Client: Which surface of the target does the binder cover?

Consultant: The target is an Hpt domain from Eubacteriales, and the binder lies across a mostly helical patch where hydrophobic side chains sit among charged and polar ones. All the structures and binding changes here are computed predictions, not observations.

Client: Here is the target sequence: MTLEQFYDTIGGDYKKTISRLSSEALVKKFVLKYADDRTCLELADAIESQDWSAAFRAAHTLKGIALNLGFDSLYTVSSELTEVLRGGRPLTDMSLWTAVDAGNANIVRAIGEIDA

And here is the starting design, a 93-residue minibinder: MPEEERERRERLEREFAREINEYTEILLEESDDVDIAEPLEFFGRARRLIDEFREARRRTDEEDASEIQERFRRELRRLFRRFLRRRRRRRSQ

Predicted structure:
Amino acid sequence: MTLEQFYDTIGGDYKKTISRLSSEALVKKFVLKYADDRTCLELADAIESQDWSAAFRAAHTLKGIALNLGFDSLYTVSSELTEVLRGGRPLTDMSLWTAVDAGNANIVRAIGEIDA
Amino acid sequence: MPEEERERRERLEREFAREINEYTEILLEESDDVDIAEPLEFFGRARRLIDEFREARRRTDEEDASEIQERFRRELRRLFRRFLRRRRRRRSQ
Repeated sequence: MTLEQFYDTIGGDYKKTISRLSSEALVKKFVLKYADDRTCLELADAIESQDWSAAFRAAHTLKGIALNLGFDSLYTVSSELTEVLRGGRPLTDMSLWTAVDAGNANIVRAIGEIDA
Repeated sequence: MPEEERERRERLEREFAREINEYTEILLEESDDVDIAEPLEFFGRARRLIDEFREARRRTDEEDASEIQERFRRELRRLFRRFLRRRRRRRSQ
């Protein structure tokens, strides 16, 4: 699929992202590297071990990545997760984490389908 | 001439955006590190400097514009050096 079709698939905004980074080549380079980024794995590990301070830091990092790369659906859920974890507060509703995990999985799968 | 000033401002902002993208790409490729958060953090902070430049230009008459442009480039280079040093420390460890 094209980079534009990728953004449609993951609930993102292709035009806004291209405008923000001013380079489709740079956007594509970041998108392809996102598949190897460890932030969501670190978030999963932190939640599993109930390290809520680490979970906050990972969620906050993921939110920043999603914002800058125009992953709008992931940004929405990771932003909400960040706020409930702020101050190292325990996560009491796993539905936010489930949404973030699913959003990340969809993005990583879709990256594997981007034309070379 | 408001139209000519707008066109000059827009050209300059595109030039700044290109400079930011060049610095961002350098940070992204600096090492074998797959971490994209740090180059994206730099990008986000650098783009905010364009917003500050735009705001400062809006308040400034035309004789101060070149000083605002120099301040922008100085701040951008300082930001880039900070991130570059941080990334190089990780690589040398």

How do they meet?

Consultant: The binder's first helix runs over target Leu26, Lys29, Phe30 and Lys33. Its second helix also touches Phe30, and reaches target Leu21, Tyr34, Ile65, Asn68 and Leu69.

Client: The first step mutates the binder with E25A. What happens?

Consultant: Predicted binding is essentially unchanged. Glu25, on the first helix, touches target Leu26 and forms a salt bridge with target Lys29. Alanine does neither, though binder Thr24 picks up Leu26. That bridge seems dispensable here, and the starting design remains the running best.

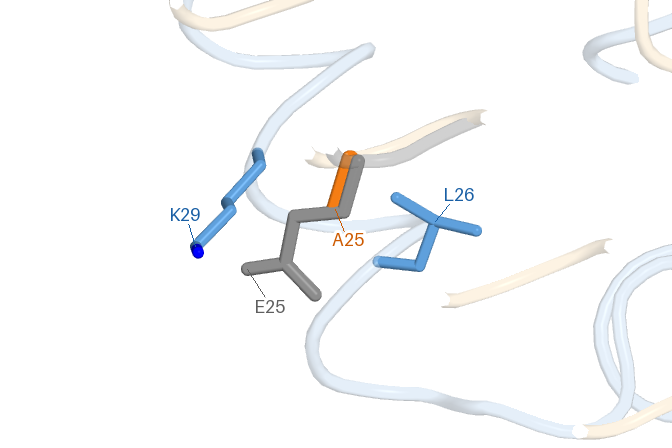
E25A beside target Leu26 and Lys29, with the old side chain gray, the new one orange and target residues blue. In every panel, a dashed line is a polar contact in that particular model; the description keeps to bonds found in a majority of the models.

Client: What about L28Q, L40F and R47P together?

Consultant: They are expected to hurt badly, and the binder cannot be placed reliably. In the starting design, Leu28 rests on target Lys29, Phe30 and Lys33, Leu40 on target Phe30, Ile65, Asn68 and Leu69, and Arg47 only grazes the target. Added polarity, added bulk or a helix-breaking proline could each be responsible.

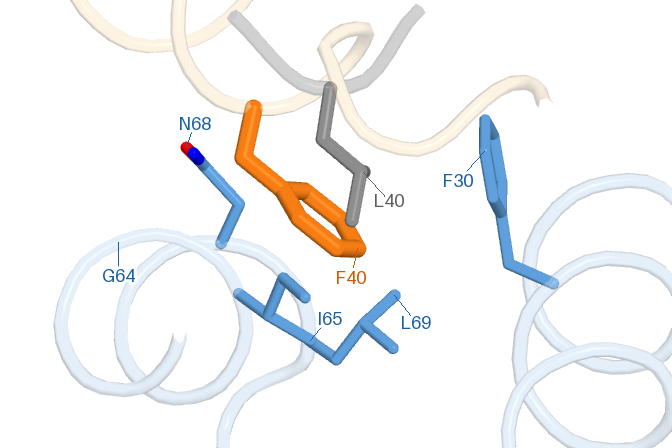
L40F, laid onto the earlier pose, with target Phe30, Gly64, Ile65, Asn68 and Leu69.

Client: And I36V, at the start of the second helix?

Consultant: Predicted affinity rises, making this the running best. Like isoleucine, valine sits against target Phe30, Lys33, Tyr34, Asp37 and Ile65 and makes a backbone hydrogen bond to Asp37. Elsewhere, binder Thr24 and Phe43 gain target Leu26, while binder Asn21 loses a hydrogen bond and binder Glu29 its salt bridge. Having one carbon fewer may let the helices settle more snugly.

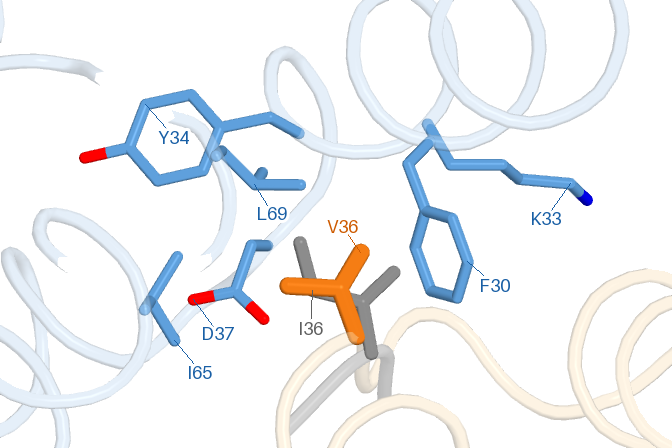
I36V among target Phe30, Lys33, Tyr34, Asp37, Ile65 and Leu69.

Client: Building on that, how do N21H, V36L and F43Y fare?

Consultant: The modelled interface deteriorates, so they are dropped. His21 and Leu36 keep their predecessors' contacts. Tyr43 still lies on target Leu21 and Leu26 and adds a hydrogen bond to the Leu21 backbone, but binder Ala37 loses target Ile65. These contacts do not single out a cause.

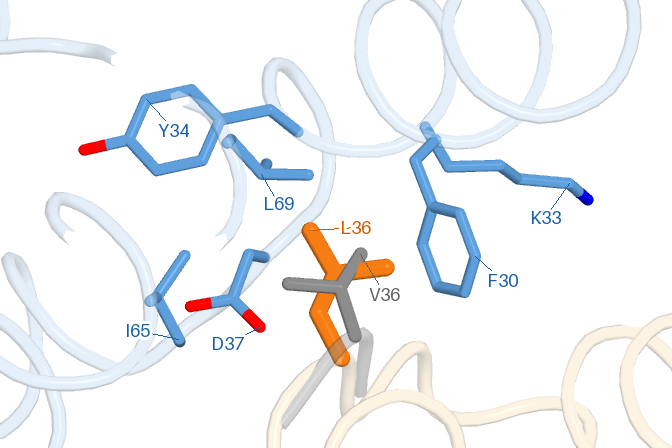
V36L with target Phe30, Lys33, Tyr34, Asp37, Ile65 and Leu69.

Client: Next, T24Y, L28M and P39Y?

Consultant: Predicted binding is sharply reduced, with no trustworthy placement of the binder. In the running best, Thr24, Leu28 and Pro39 all touch target Phe30. Two tyrosines and a longer methionine may overcrowd that ring, though their effects cannot be separated.

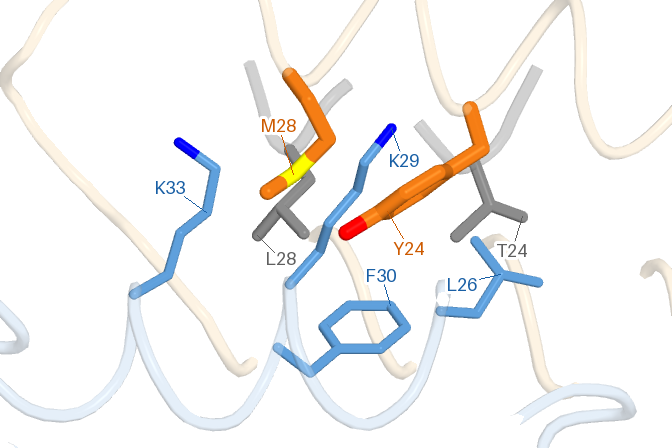
L28M and T24Y with target Leu26, Lys29, Phe30 and Lys33.

Client: What does N21H do alone?

Consultant: Predicted affinity holds level, and asparagine stays. Either residue leans on target Leu26 from the first helix. Binder Leu40 gains target Leu21, while binder Glu25 loses Leu26. Histidine alone is therefore unlikely to explain the setback when it came with V36L and F43Y.

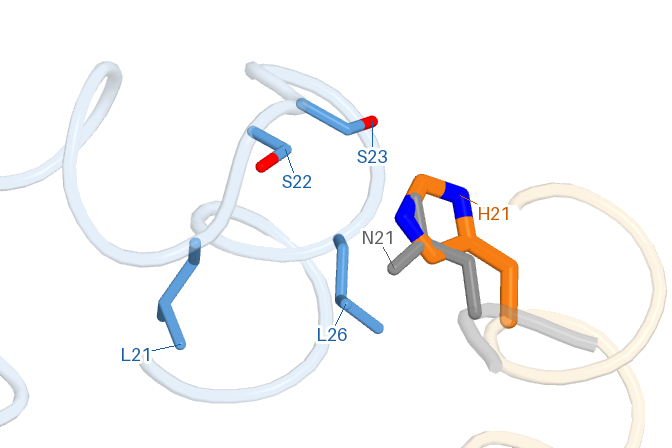
N21H near target Leu21, Ser22, Ser23 and Leu26.

Client: And V36L with G44N and E52R?

Consultant: The modelled interface is about as good as before, so none is kept. Leu36 matches valine's contacts, Asn44 gives the second helix a hydrogen bond to target Asn68 that glycine lacks, and position 52 stays clear of the target. Leucine looks tolerable, which casts suspicion on the earlier F43Y, although Asn44 could be masking a cost.

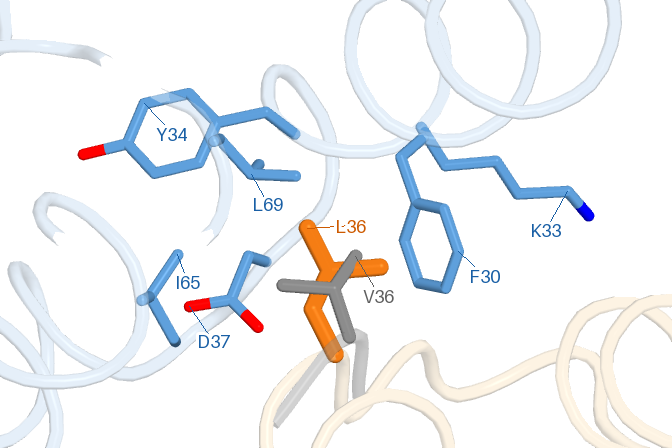
V36L surrounded by target Phe30, Lys33, Tyr34, Asp37, Ile65 and Leu69.

Client: What does V36A give?

Consultant: It is predicted to impair binding severely, and no dependable pose emerges. A lone methyl group probably cannot fill the space valine occupies among target Phe30, Tyr34 and Ile65. As a single mutation, it marks position 36 as a likely anchor.

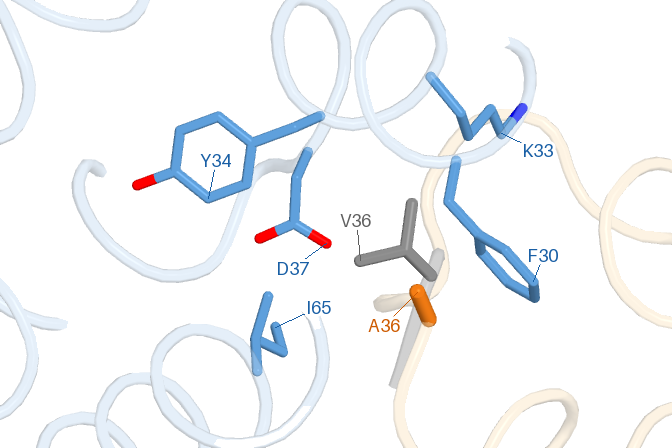
V36A with target Phe30, Lys33, Tyr34, Asp37 and Ile65.

Client: How about S31H, P39V and G44N?

Consultant: Predicted binding is improved, and all three join Val36 in the running best. His31, in the loop, brushes target Lys33, which serine did not. Val39 takes over proline's contact with target Phe30, and Asn44 again bonds to target Asn68. Binder Asn21 gains a hydrogen bond to target Ser22, binder Val34 gains a backbone one to Lys33, and binder Glu29 regains its bridge to target Lys29. Binder Asp35 eases away from the like-charged target Asp37, while Val36 loses Phe30 and Glu25 loses target Leu26.

Replacing proline and glycine may also steady the second helix, but no single mutation can take the credit.

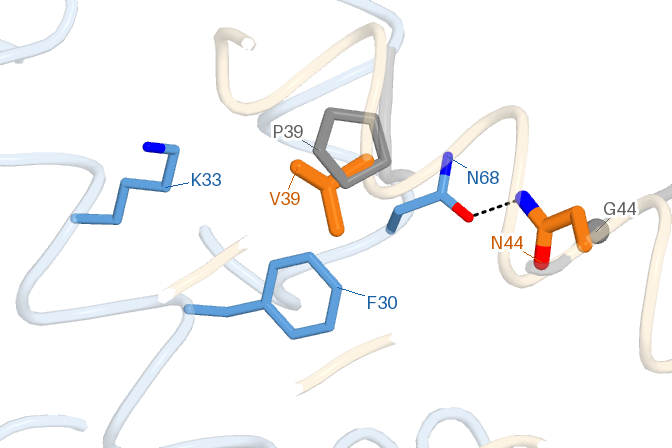
P39V and G44N with target Phe30, Lys33 and Asn68.

Client: From that design, what about T24D?

Consultant: Predicted affinity falls steeply. Binder Thr24 touches target Leu26 and Phe30, whereas aspartate keeps only Leu26, and binder Asn21 loses its bond to target Ser22. Threonine's methyl group presumably suits this greasy spot, where a carboxylate would shed water with little in return.

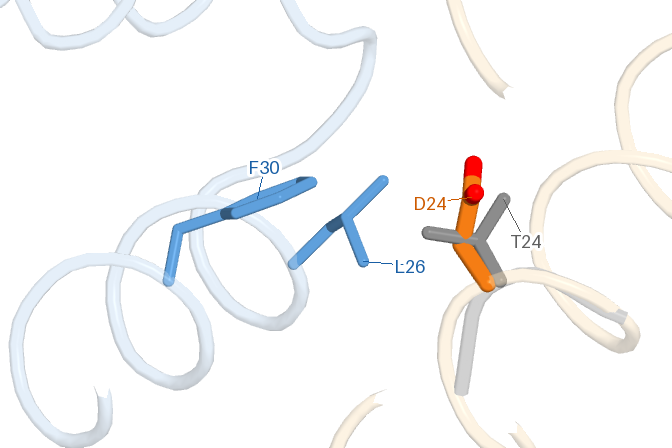
T24D beside target Leu26 and Phe30.

Client: And T24Y with A37Y and R47M?

Consultant: The modelled interface deteriorates greatly. Tyr24 keeps target Phe30 but trades Leu26 for Lys29, bonding to its backbone. Tyr37 touches target Thr61 instead of alanine's partner Ile65, and Met47 loses a faint contact with target Ser22. Binder Leu28 also comes off Phe30 and target Lys33, suggesting that the large rings prop the surfaces apart.

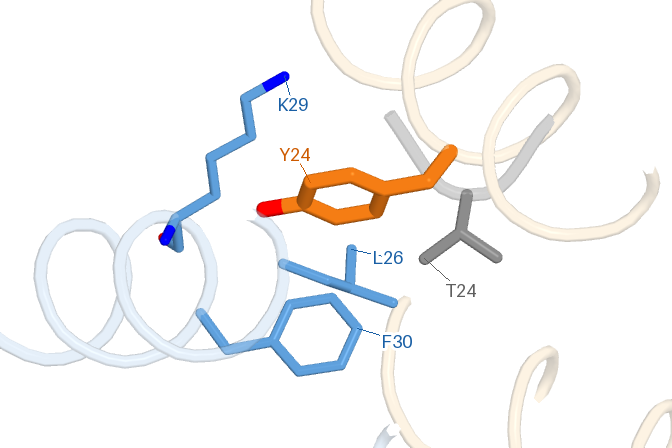
T24Y with target Leu26, Lys29 and Phe30.

Client: What follows from V36Y?

Consultant: It is expected to hurt substantially. Tyrosine keeps valine's partners, adds target Phe30 and Leu69, and hydrogen-bonds to the Phe30 backbone. Yet binder Asn21, Thr24 and Val34 lose their links to target Ser22, Leu26 and Lys33, respectively. An oversized side chain seems to win local contacts at the expense of the wider fit.

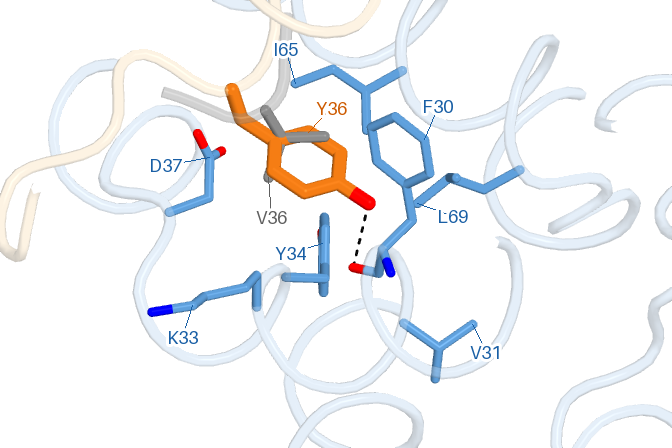
V36Y among target Phe30, Val31, Lys33, Tyr34, Asp37, Ile65 and Leu69.

Client: Now E25Q, L27M and L28N, all on the first helix?

Consultant: Predicted binding is much reduced. Gln25 gives up the salt bridge to target Lys29, and Met27, like leucine, only skims target Lys33. Asn28 still reaches target Phe30 and Lys33, gaining a backbone hydrogen bond to the latter, but loses Lys29. Binder Asp35 also moves close to target Asp37 again. Since E25A was tolerated earlier, the likelier problem is a polar amide replacing leucine against an aromatic ring.

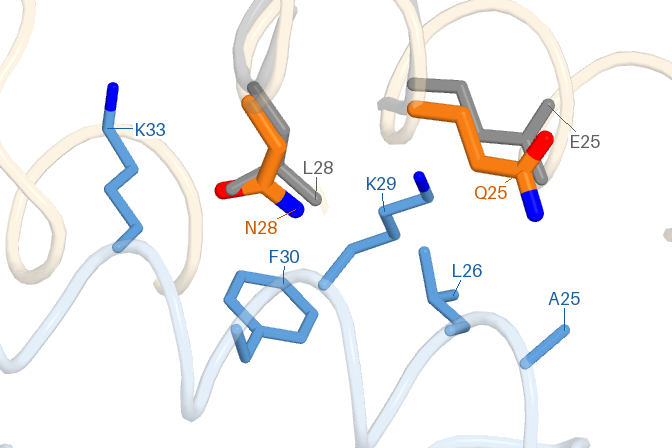
L28N and E25Q with target Ala25, Leu26, Lys29, Phe30 and Lys33.

Client: What about V36Q, F43W and R47N?

Consultant: These are predicted to impair binding heavily, and the binder adopts a different pose. Gln36 touches target Phe30 and Lys33 but loses Tyr34, Asp37 and Ile65. Trp43 leaves target Leu21 and Leu26 for Phe30, Asn68 and Leu69, and Asn47 lands on target Gly64. A polar anchor or the bulky indole could drive the shift.

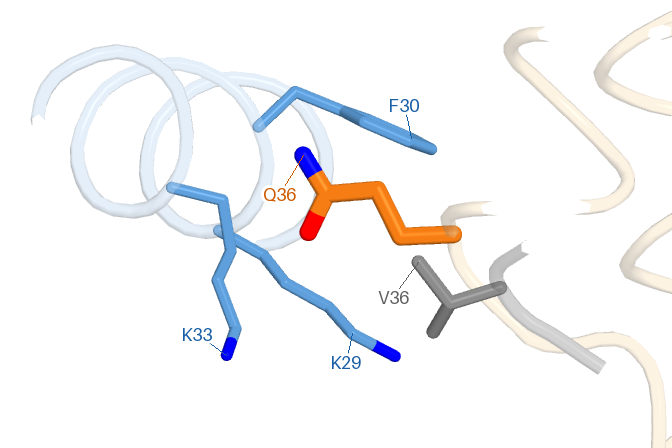
V36Q, with the old binder laid onto the new pose, beside target Lys29, Phe30 and Lys33.

Client: And E22A?

Consultant: Predicted binding is effectively unchanged, and glutamate stays. Neither side chain at this first-helix position holds a contact with the target, so there is little to gain or lose.

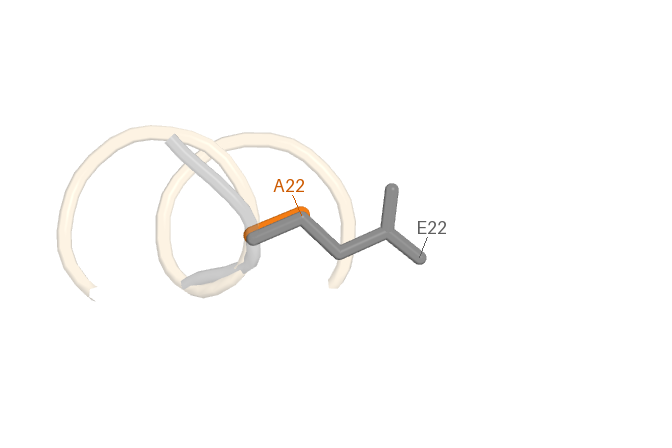
E22A, with no target residue close enough to be drawn.

Client: How does R45G do?

Consultant: Predicted affinity barely moves, so arginine is retained. This second-helix position makes no lasting target contact either way. Glycine can weaken a helix, but no penalty is apparent here.

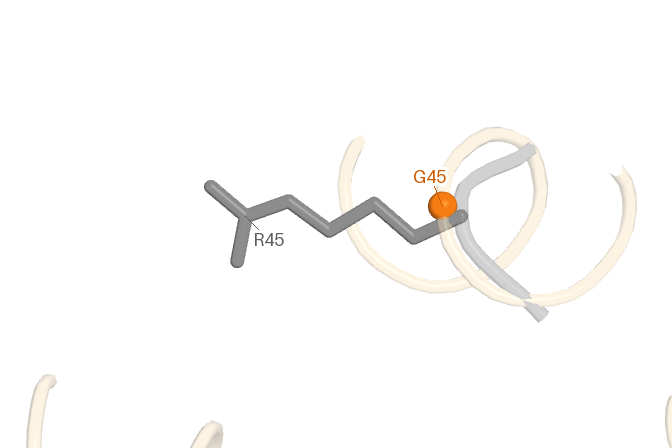
R45G, with no target residue near enough to show.

Client: And D35E, in the loop?

Consultant: The modelled interface neither improves nor deteriorates appreciably, and aspartate stays. Asp35 lightly touches target Lys33 and Asp37. The longer glutamate reaches target Arg38 and bonds to its backbone, but brings its negative charge near Asp37, so the effects may cancel.

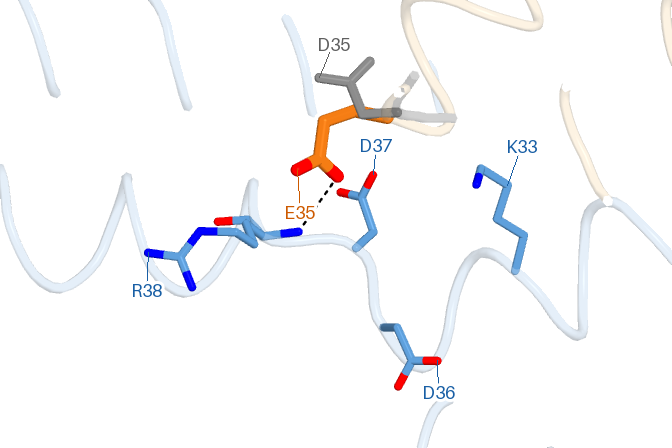
D35E with target Lys33, Asp36, Asp37 and Arg38.

Client: Which design is best overall?

Consultant: The one carrying S31H, I36V, P39V and G44N. Its predicted binding is far better than the starting design's, and its interface is modelled with confidence.

Its sequence is: MPEEERERRERLEREFAREINEYTEILLEEHDDVDVAEVLEFFNRARRLIDEFREARRRTDEEDASEIQERFRRELRRLFRRFLRRRRRRRSQ

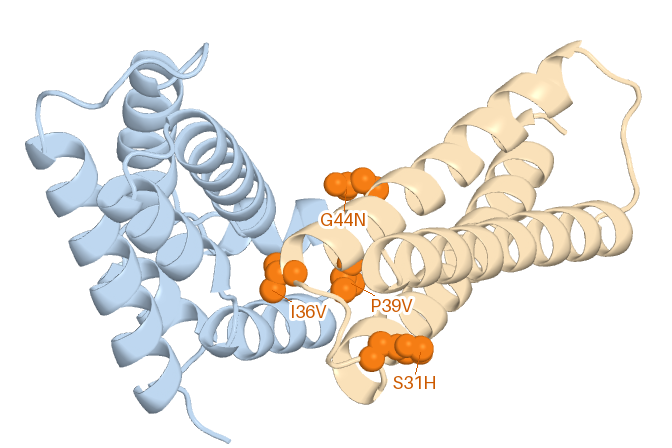
The whole final complex, with the target pale blue, the binder pale orange and side chains that differ from the start as orange spheres.

Client: So what does this target want from a binder?

Consultant: The predictions favor compact, largely nonpolar side chains around target Phe30. Binder position 36, against target Tyr34 and Ile65, does best with valine. Isoleucine and leucine are workable, while alanine appears too small and tyrosine too large. Position 24 favors threonine over aspartate beside target Leu26 and Phe30.

Binder Leu28, Val39 and Leu40 also cover Phe30, with Ala37 on Ile65 and Phe43 on target Leu21 and Leu26. The evidence for these comes only from combined mutations, but it favors keeping them hydrophobic and no bulkier.

Around the rim, the best design uses polar partners: binder Asn21 for target Ser22, Asn44 for Asn68, and Glu25 and Glu29 for Lys29, though individual bridges seem expendable. Binder positions 22, 45 and 52 appear to matter little. The predictions argue against putting charge, amides or oversized rings into the hydrophobic center, even when they bring an extra hydrogen bond.